Scientist: The target is holo-[acyl-carrier-protein] synthase, and the binder is a nanobody, numbered sequentially rather than by antibody convention.

Target: MIVGLGTDIVEIERIEQKVPQAGDHEALAKCRLAKRVLTESEMAIFVASSKPGRYLAKRFAAKEAAAKALGTGIGRGVSFQHIEISNDANGAPQVNFSGGAAERLALLSGVRGHLSIADEKHYATATVILES

Starting nanobody: QVQLQESGGGLVQAGGSLRLSCAASGSTSRIKLMGWYRQAPGKEREFVAGILRVGFTAYADSVKGRFTISRDNDTVYLQMNSLKPEDTAVYYCAAIVEDEALSGEHIVYWGQGTQVTVSS

The predicted pose of the binder on its target:
């Protein structure tokens, strides 16, 4: 049963202008927007990325979509740190919830999320479906 | 394709040390990041430490100052000192390769995991 649905779209250039150049590992590790949005696991990947601005934009869109699916948006006890996006051996993105996001998911009787991310030259979009 | 072989897990008393190792084989030249994740029973898998080929390292706050990640070619080591019962978990080696066809996306290869148990 679907217990939540959320979508978000982000302009990639707005994110990229706040992100240091690829390869500048120390500057990337200190990026304030990345530290706010990304978990420690995601931050490690961001620092290693050949396109860190696009990576961050996709995670930002995905987490906004996930928070909308939870019915709260970011806020009301749900933070970016409670939502983690990982990839399997085929590159498929997966969403995992912790803290306040996991609590909110449980209130919806949800057990898992499904995530799809798409991007073009200027935009990234994400859709999250929560199921019981 | 990348294959990962972990070793070094086991049972240790609180305050003790263990050293994990992970050997990567296969298409290893494309690996951007190698690292360690852990999963305790009933919890989500969490990041522990990562290392880039150029030697840049990152650590989870919960292990900083106690764990040290290092790399020798395609083998990665995790020295775990001052172990606590809350460090008990299955530890997974991970290798991250960027997917050139999907700009900014990546593929994660996982090892089979090695159990670390810290008794009080």
């Amino acid at each position: 049963m679907i217990v939540g649905l959320g979508t978000d779209i982000v302009e990639i250039e707005r994110i990229e202008q706040k992100v240091p150049q690829a390869g500048d590992h120390e500057a990337l590790a200190k990026c304030r927007l990345a530290k706010r949005v990304l978990t420690e696991s995601e931050m490690a990947i961001f620092v290693a990325s050949s396109k860190p601005g696009r990576y961050l934009a996709k995670r930002f869109a995905a987490k906004e979509a996930a928070a909308k699916a939870l019915g709260t948006g970011i806020g009301r006890g749900v933070s970016f740190q409670h939502i983690e996006i990982s990839n399997d051996a085929n590159g498929a993105p997966q969403v995992n919830f912790s803290g306040g996001a996991a609590e909110r998911l449980a209130l919806l009787s949800g057990v898992r999320g499904h995530l799809s991310i798409a991007d073009e030259k200027h935009y990234a979009t994400a859709t999250v479906i929560l199921e019981s | 394709q990348v294959q990962l072989q972990e070793s070094g897990g086991g049972l240790v008393q609180a305050g003790g040390s263990l050293r994990l190792s992970c050997a990567a084989s296969g298409s290893t030249s494309r690996i951007k990041l190698m690292g360690w994740y852990r999963q305790a029973p009933g919890k989500e898998r969490e990041f522990v430490a990562g290392i880039l080929r150029v030697g840049f390292t990152a650590y989870a706050d919960s292990v900083k100052g106690r764990f040290t990640i290092s790399r020798d070619n395609d083998t990665v080591y995790l020295q775990m000192n001052s172990l606590k019962p809350e460090d008990t978990a299955v530890y997974y080696c991970a290798a991250i390769v960027e997917d050139e066809a999907l700009s900014g996306e990546h593929i994660v290869y996982w090892g089979q995991g090695t159990q670390v148990t810290v008794s009080s």

Where is the site?

Colleague: It centres on the target helix bearing E40, S41, A44, I45, V47 and A48, and extends to H25, K58, R59 and the strand at N87. All structures and outcomes here are computed predictions, with nothing measured in a lab.

Scientist: What does V54L+I96D+I107A do, across CDR2 and CDR3?

Colleague: Predicted affinity is lower than at the start. D96 puts a charge against the target's hydrophobic I45, L54 loses a faint contact with target H25, and A107 rests on target A89. Side-chain hydrogen bonds to target S49 and N87 disappear. The charge may be costly, but its effect isn't isolated.

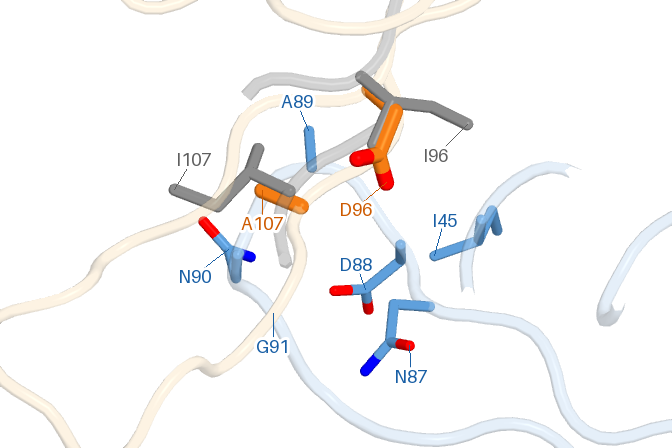
I107A and I96D near target I45 and A89, with old side chains gray, new ones orange and target residues blue. These views use one predicted model apiece and draw its polar contacts as dashes; the text follows the consensus of the predictions, so the two can differ.

Scientist: And F56V+E98Y+H106I, in the same loops?

Colleague: That is predicted to weaken binding greatly. It removes F56's ring from target H25, E26, A29 and V47, E98's side-chain hydrogen bonds to target S49 and S50, and H106's to target N87. No reliable pose emerges, so the new contacts are unknown.

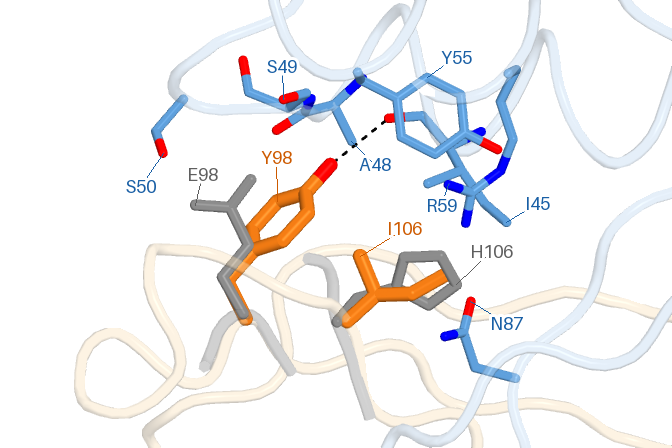
E98Y and H106I with target I45, S49, S50 and N87.

Scientist: What about V54T+I107Y+V108I?

Colleague: Predicted affinity is much higher, making this the best design so far. T54 adds a hydroxyl that hydrogen-bonds to target H25, which valine only grazes. Y107 lies against target N90 and G91, while I108 makes only light contacts. H106 now bonds to target N87 through its backbone. Any of these could contribute.

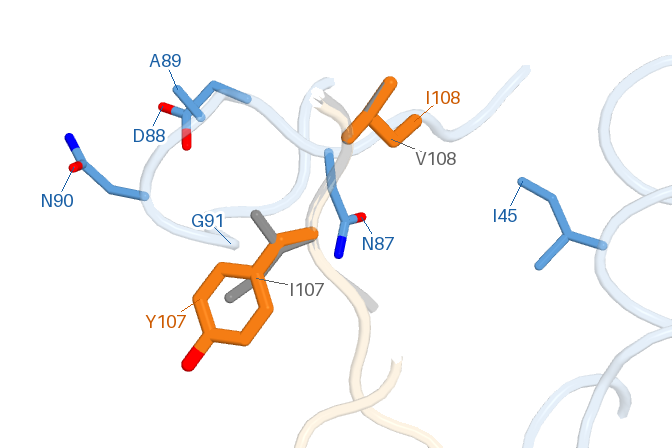
I107Y and V108I beside target N87, N90 and G91.

Scientist: Building on that, L33A+H106F+Y107I?

Colleague: Predicted affinity is far lower. In CDR1, A33 is too short to cover target A44 and I45 as leucine does. F106 trades target N87 for S49, I107 lets go of target N90 and G91, and E98 loses target S49. The blame can't be divided among them.

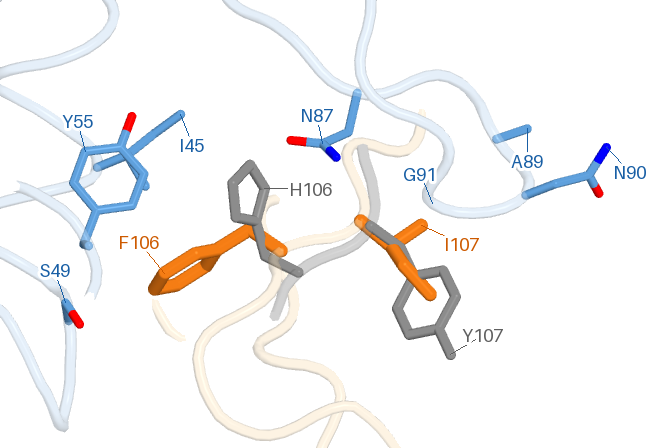
H106F and Y107I among target I45, Y55, N87 and N90.

Scientist: How does I96H fare alone, in CDR3?

Colleague: It is predicted to weaken binding. Histidine meets target I45 as isoleucine does, but E98 loses target S49, and H106 loses its backbone bond to target N87. Perhaps the ring unsettles this version of the loop.

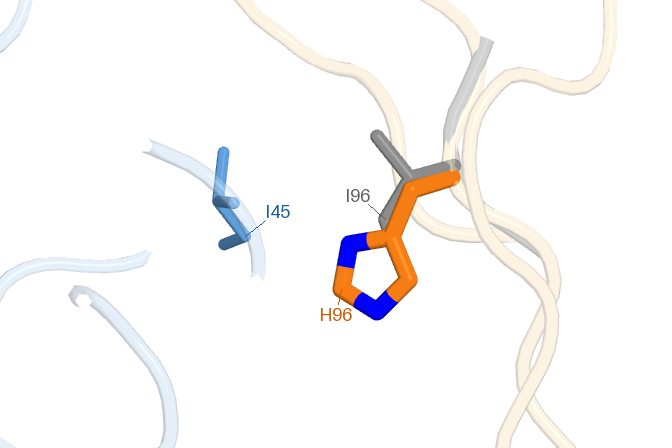
I96H beside target I45.

Scientist: And L33S?

Colleague: Predicted affinity is lower. Small, polar serine gives up target A44 and I45 and merely brushes A48. That suggests this nonpolar helix face needs a hydrophobic side chain with leucine's reach.

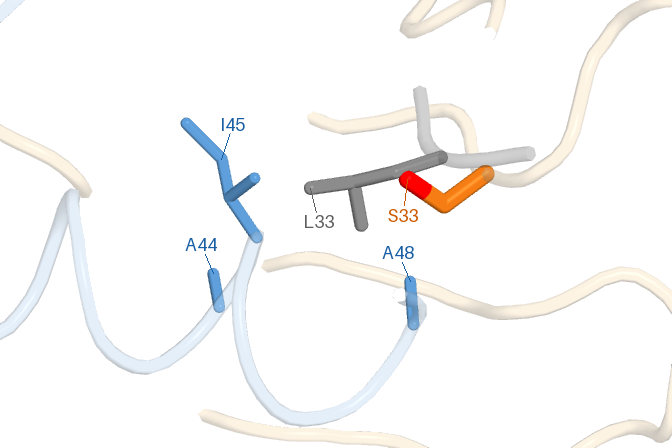
L33S facing target A44, I45 and A48.

Scientist: What happens with A58L+H106F+Y107I?

Colleague: These edits are predicted to strengthen binding, and all carry forward. In CDR2, L58 reaches target A44 and V47, where alanine has no lasting contact. F106 again sits on target I45, S49 and Y55, I107 disengages, and L33 loses target I45. The same CDR3 pair fares poorly alongside L33A, so hydrophobic coverage of the helix plausibly makes the difference.

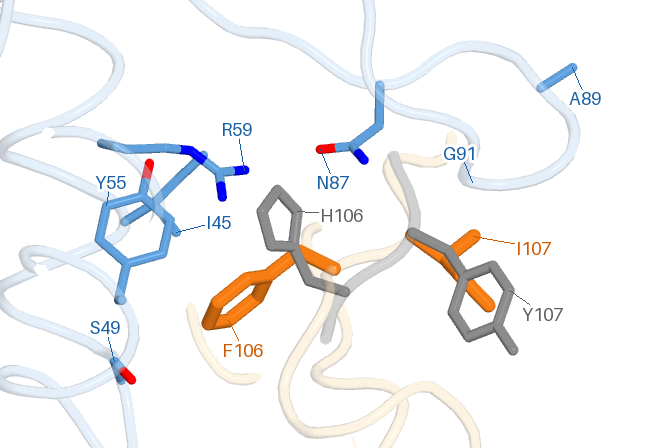
H106F and Y107I near target I45, S49, Y55 and N87.

Scientist: From there, L52V+F56V+F106Y?

Colleague: Predicted affinity is about the same, and the edits aren't kept. Both smaller CDR2 side chains retain target H25 but lose V47, and V56 also loses target A29. Y106 adds hydrogen bonds with target N87, possibly offsetting the lost packing.

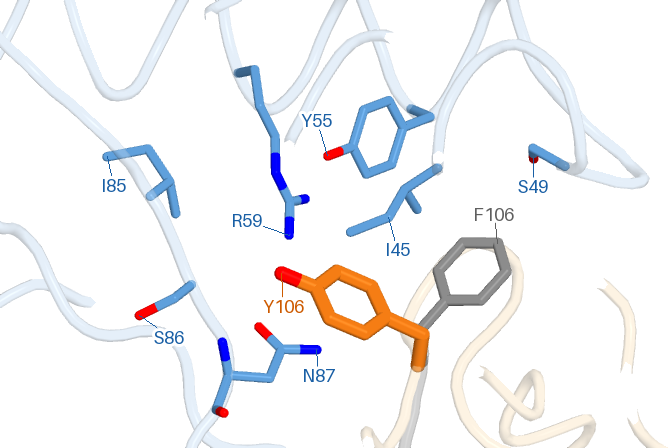
F106Y with target I45, Y55 and N87.

Scientist: What does L102F do in CDR3?

Colleague: It leaves predicted affinity essentially unchanged. Neither side chain holds a stable contact with the target here, which probably explains why. Leucine stays.

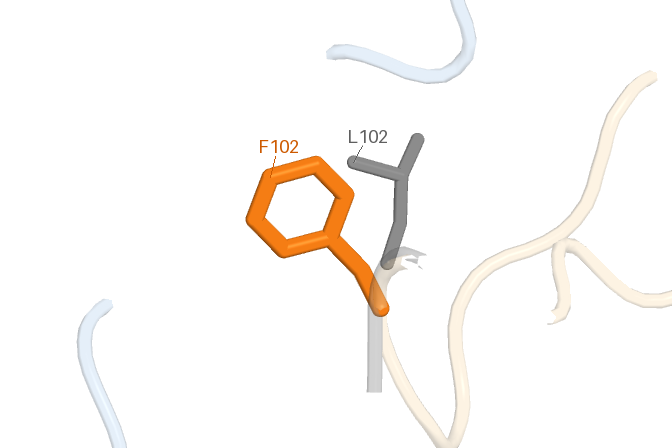
L102F, with no target residue near enough to draw.

Scientist: And L33I+L52F+S103R?

Colleague: This variant has lower predicted affinity. I33 covers target A44 and A48, and F52 keeps leucine's partners. R103 exchanges a backbone hydrogen bond to target K58 for a salt bridge with target D119. Meanwhile E105 loses its bond to target N87, and F106 leaves target Y55. Those losses may outweigh the new charge pair.

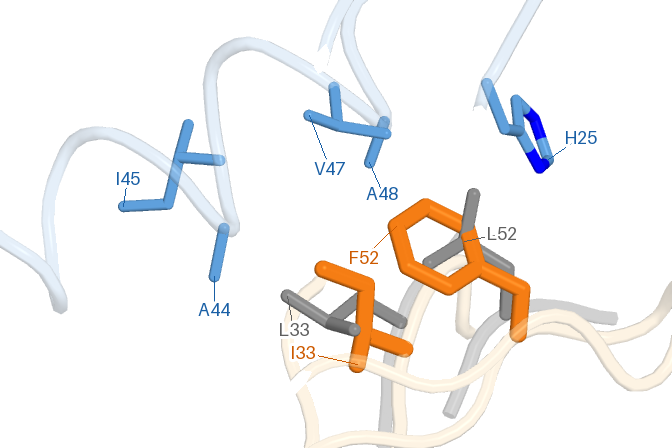
L52F and L33I against target H25, A44, V47 and A48.

Scientist: How about L33V+E98R+F106P?

Colleague: Binding is predicted to weaken. The shorter V33 scarcely reaches target A44, and R98 forfeits glutamate's hydrogen bonds to target S50. P106 contacts target I45 and N87 but drops S49 and Y55. Each edit sacrifices something, so no single cause stands out.

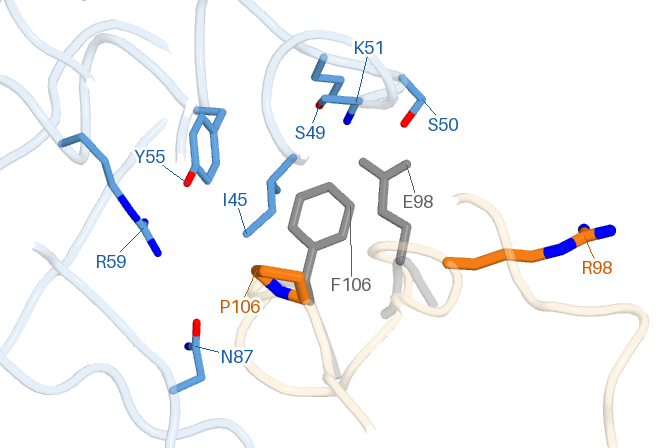
F106P and E98R near target I45, S50, Y55 and N87.

Scientist: And L33N+L52A+E98K?

Colleague: Predicted affinity is much lower. N33 hydrogen-bonds to the backbone of target A44, and K98 keeps a bond to target S50, though not to its backbone. A52 abandons target V47 and A48 and only skims H25. CDR3 bonds to target K58 and N87 also vanish. Polar contacts seem a poor replacement for the two leucines' packing, though the charge reversal may matter too.

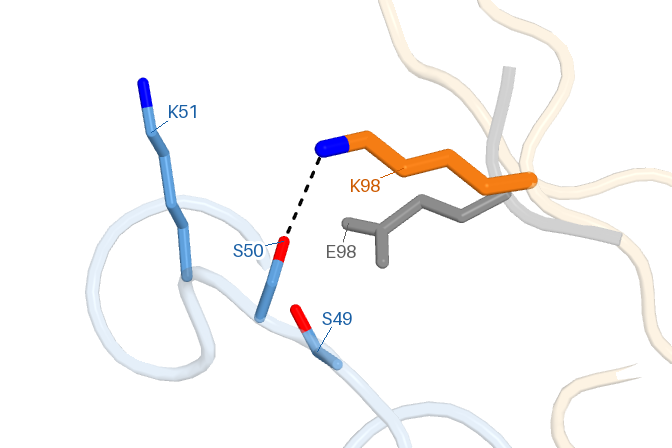
E98K beside target S49, S50 and K51.

Scientist: What about K32R+T54V+V97I, one in each CDR?

Colleague: Predicted affinity hardly moves, so none is adopted. R32 turns lysine's faint contact with target A48 into a hydrogen bond to its backbone, while V54 lacks the hydroxyl that bonds to target H25. These may cancel. Binder position 97 stays off the interface.

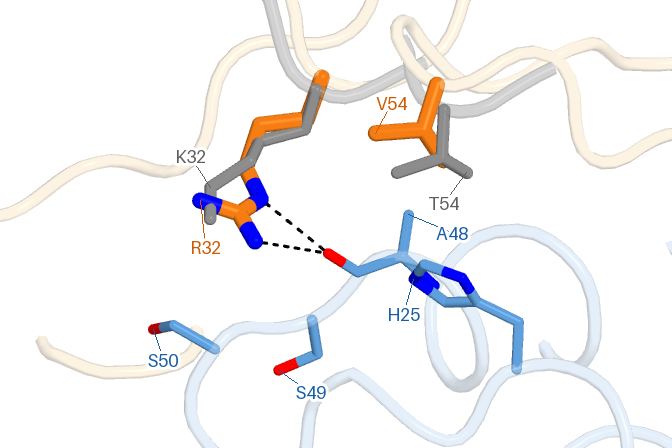
K32R and T54V with target H25 and A48.

Scientist: And L52Y by itself?

Colleague: Predicted binding is similar, and leucine remains. Tyrosine covers the same target residues, H25, V47 and A48, and bonds to the backbone of A44. However, framework Y37 loses its bond to target S41, L58 leaves target V47, and I96 leaves target I45. The larger ring apparently fits at its neighbours' expense.

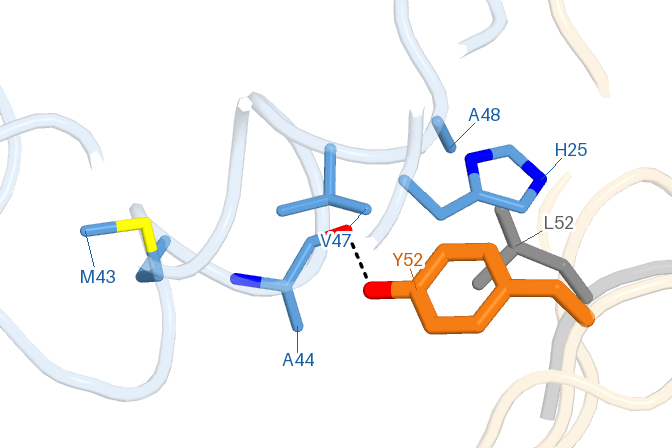
L52Y among target H25, A44, V47 and A48.

Scientist: What does I96H do in the best design so far?

Colleague: Here predicted affinity is higher, and the edit is kept. H96 still rests on target I45. L33 regains that residue, and F106 trades target Y55 for A48, while hydrogen bonds to target S41 and N87 go. The same edit is unfavorable before A58L+H106F+Y107I, so its effect depends on its surroundings, though the contacts don't fully explain the reversal.

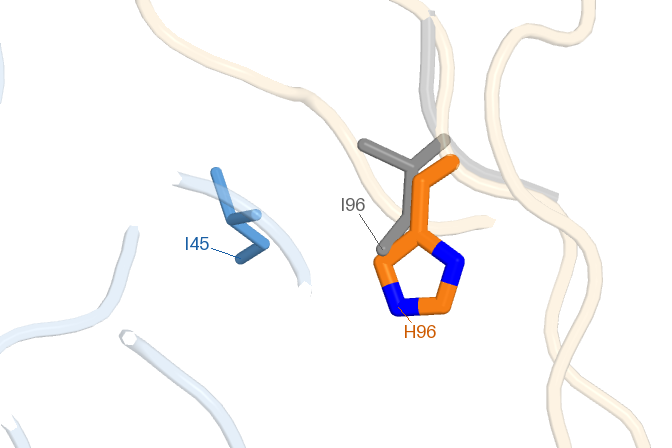
I96H next to target I45.

Scientist: With that in place, L33A?

Colleague: It is predicted to weaken binding. Alanine loses target A44 and I45, as serine does, although Y37 recovers its bond to target S41. Since alanine is nonpolar, lost reach looks like the shared problem.

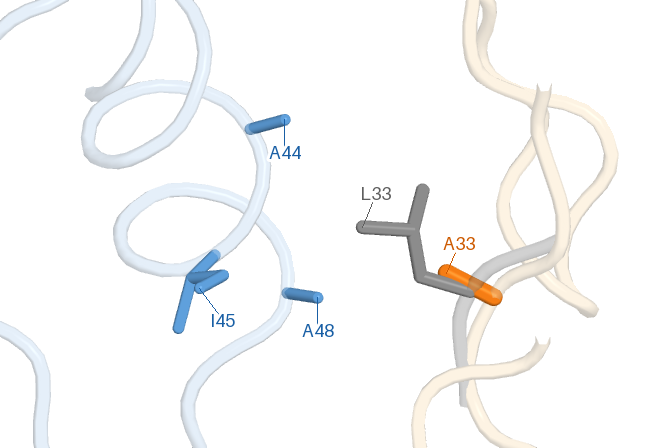
L33A opposite target A44, I45 and A48.

Scientist: And F56S+L102Y+I107R?

Colleague: Predicted affinity comes out lower. S56 hydrogen-bonds to target H25 but surrenders E26, A29 and V47. Y102 loses the contact leucine now has with target G91. R107 bonds to the backbone of target A89, and E105 regains target N87, but the added hydrogen bonds apparently don't repay the lost packing.

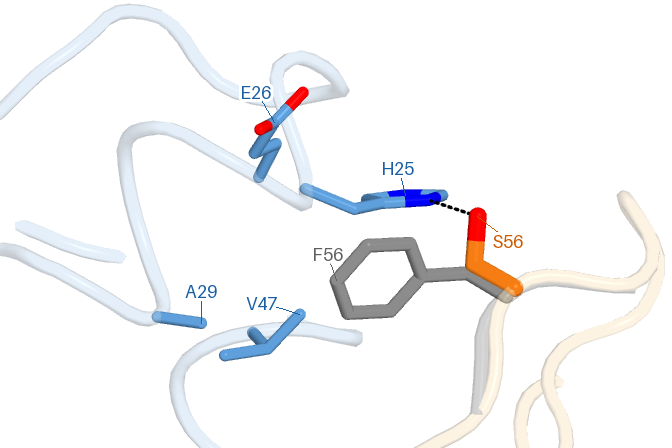
F56S with target H25, E26, A29 and V47.

Scientist: Which design is best overall?

Colleague: It carries V54T+A58L+I96H+H106F+V108I, with position 107 back to isoleucine, and its predicted affinity is much higher than the starting design's.

Final nanobody: QVQLQESGGGLVQAGGSLRLSCAASGSTSRIKLMGWYRQAPGKEREFVAGILRTGFTLYADSVKGRFTISRDNDTVYLQMNSLKPEDTAVYYCAAHVEDEALSGEFIIYWGQGTQVTVSS

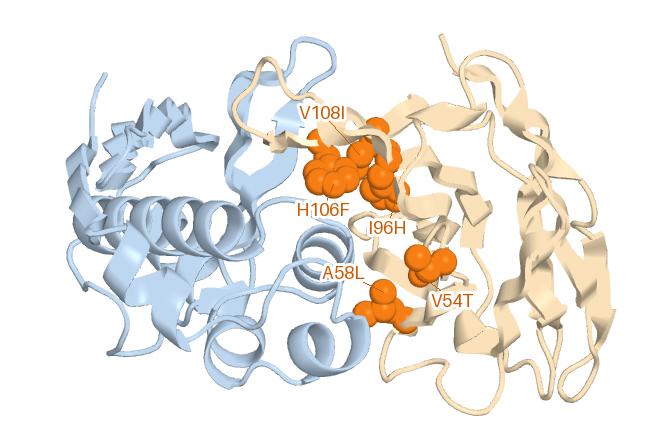
The final complex, with the target pale blue, the binder pale orange and side chains that differ from the start as orange spheres.

Scientist: So what does this target want from a binder?

Colleague: The predictions favor hydrophobic coverage of target A44, I45, V47 and A48, supplied by binder L33, F47, L52, F56, L58 and F106. Binder position 52 also tolerates tyrosine, while H96 helps only in a suitable context. Around that core, they favor polar partners: T54's hydroxyl for target H25, E98 for target S50, S103 for target K58 and D119, and acidic E105 for target K58 and R59. Several of these preferences rest on contacts or combined edits alone.

The clearest thing to avoid is shrinking binder L33. Variants replacing E98, or putting alanine at 52 or serine at 56, also have lower predicted affinity, always alongside other edits. An extra hydrogen bond or salt bridge is no assurance of a predicted gain when packing is lost.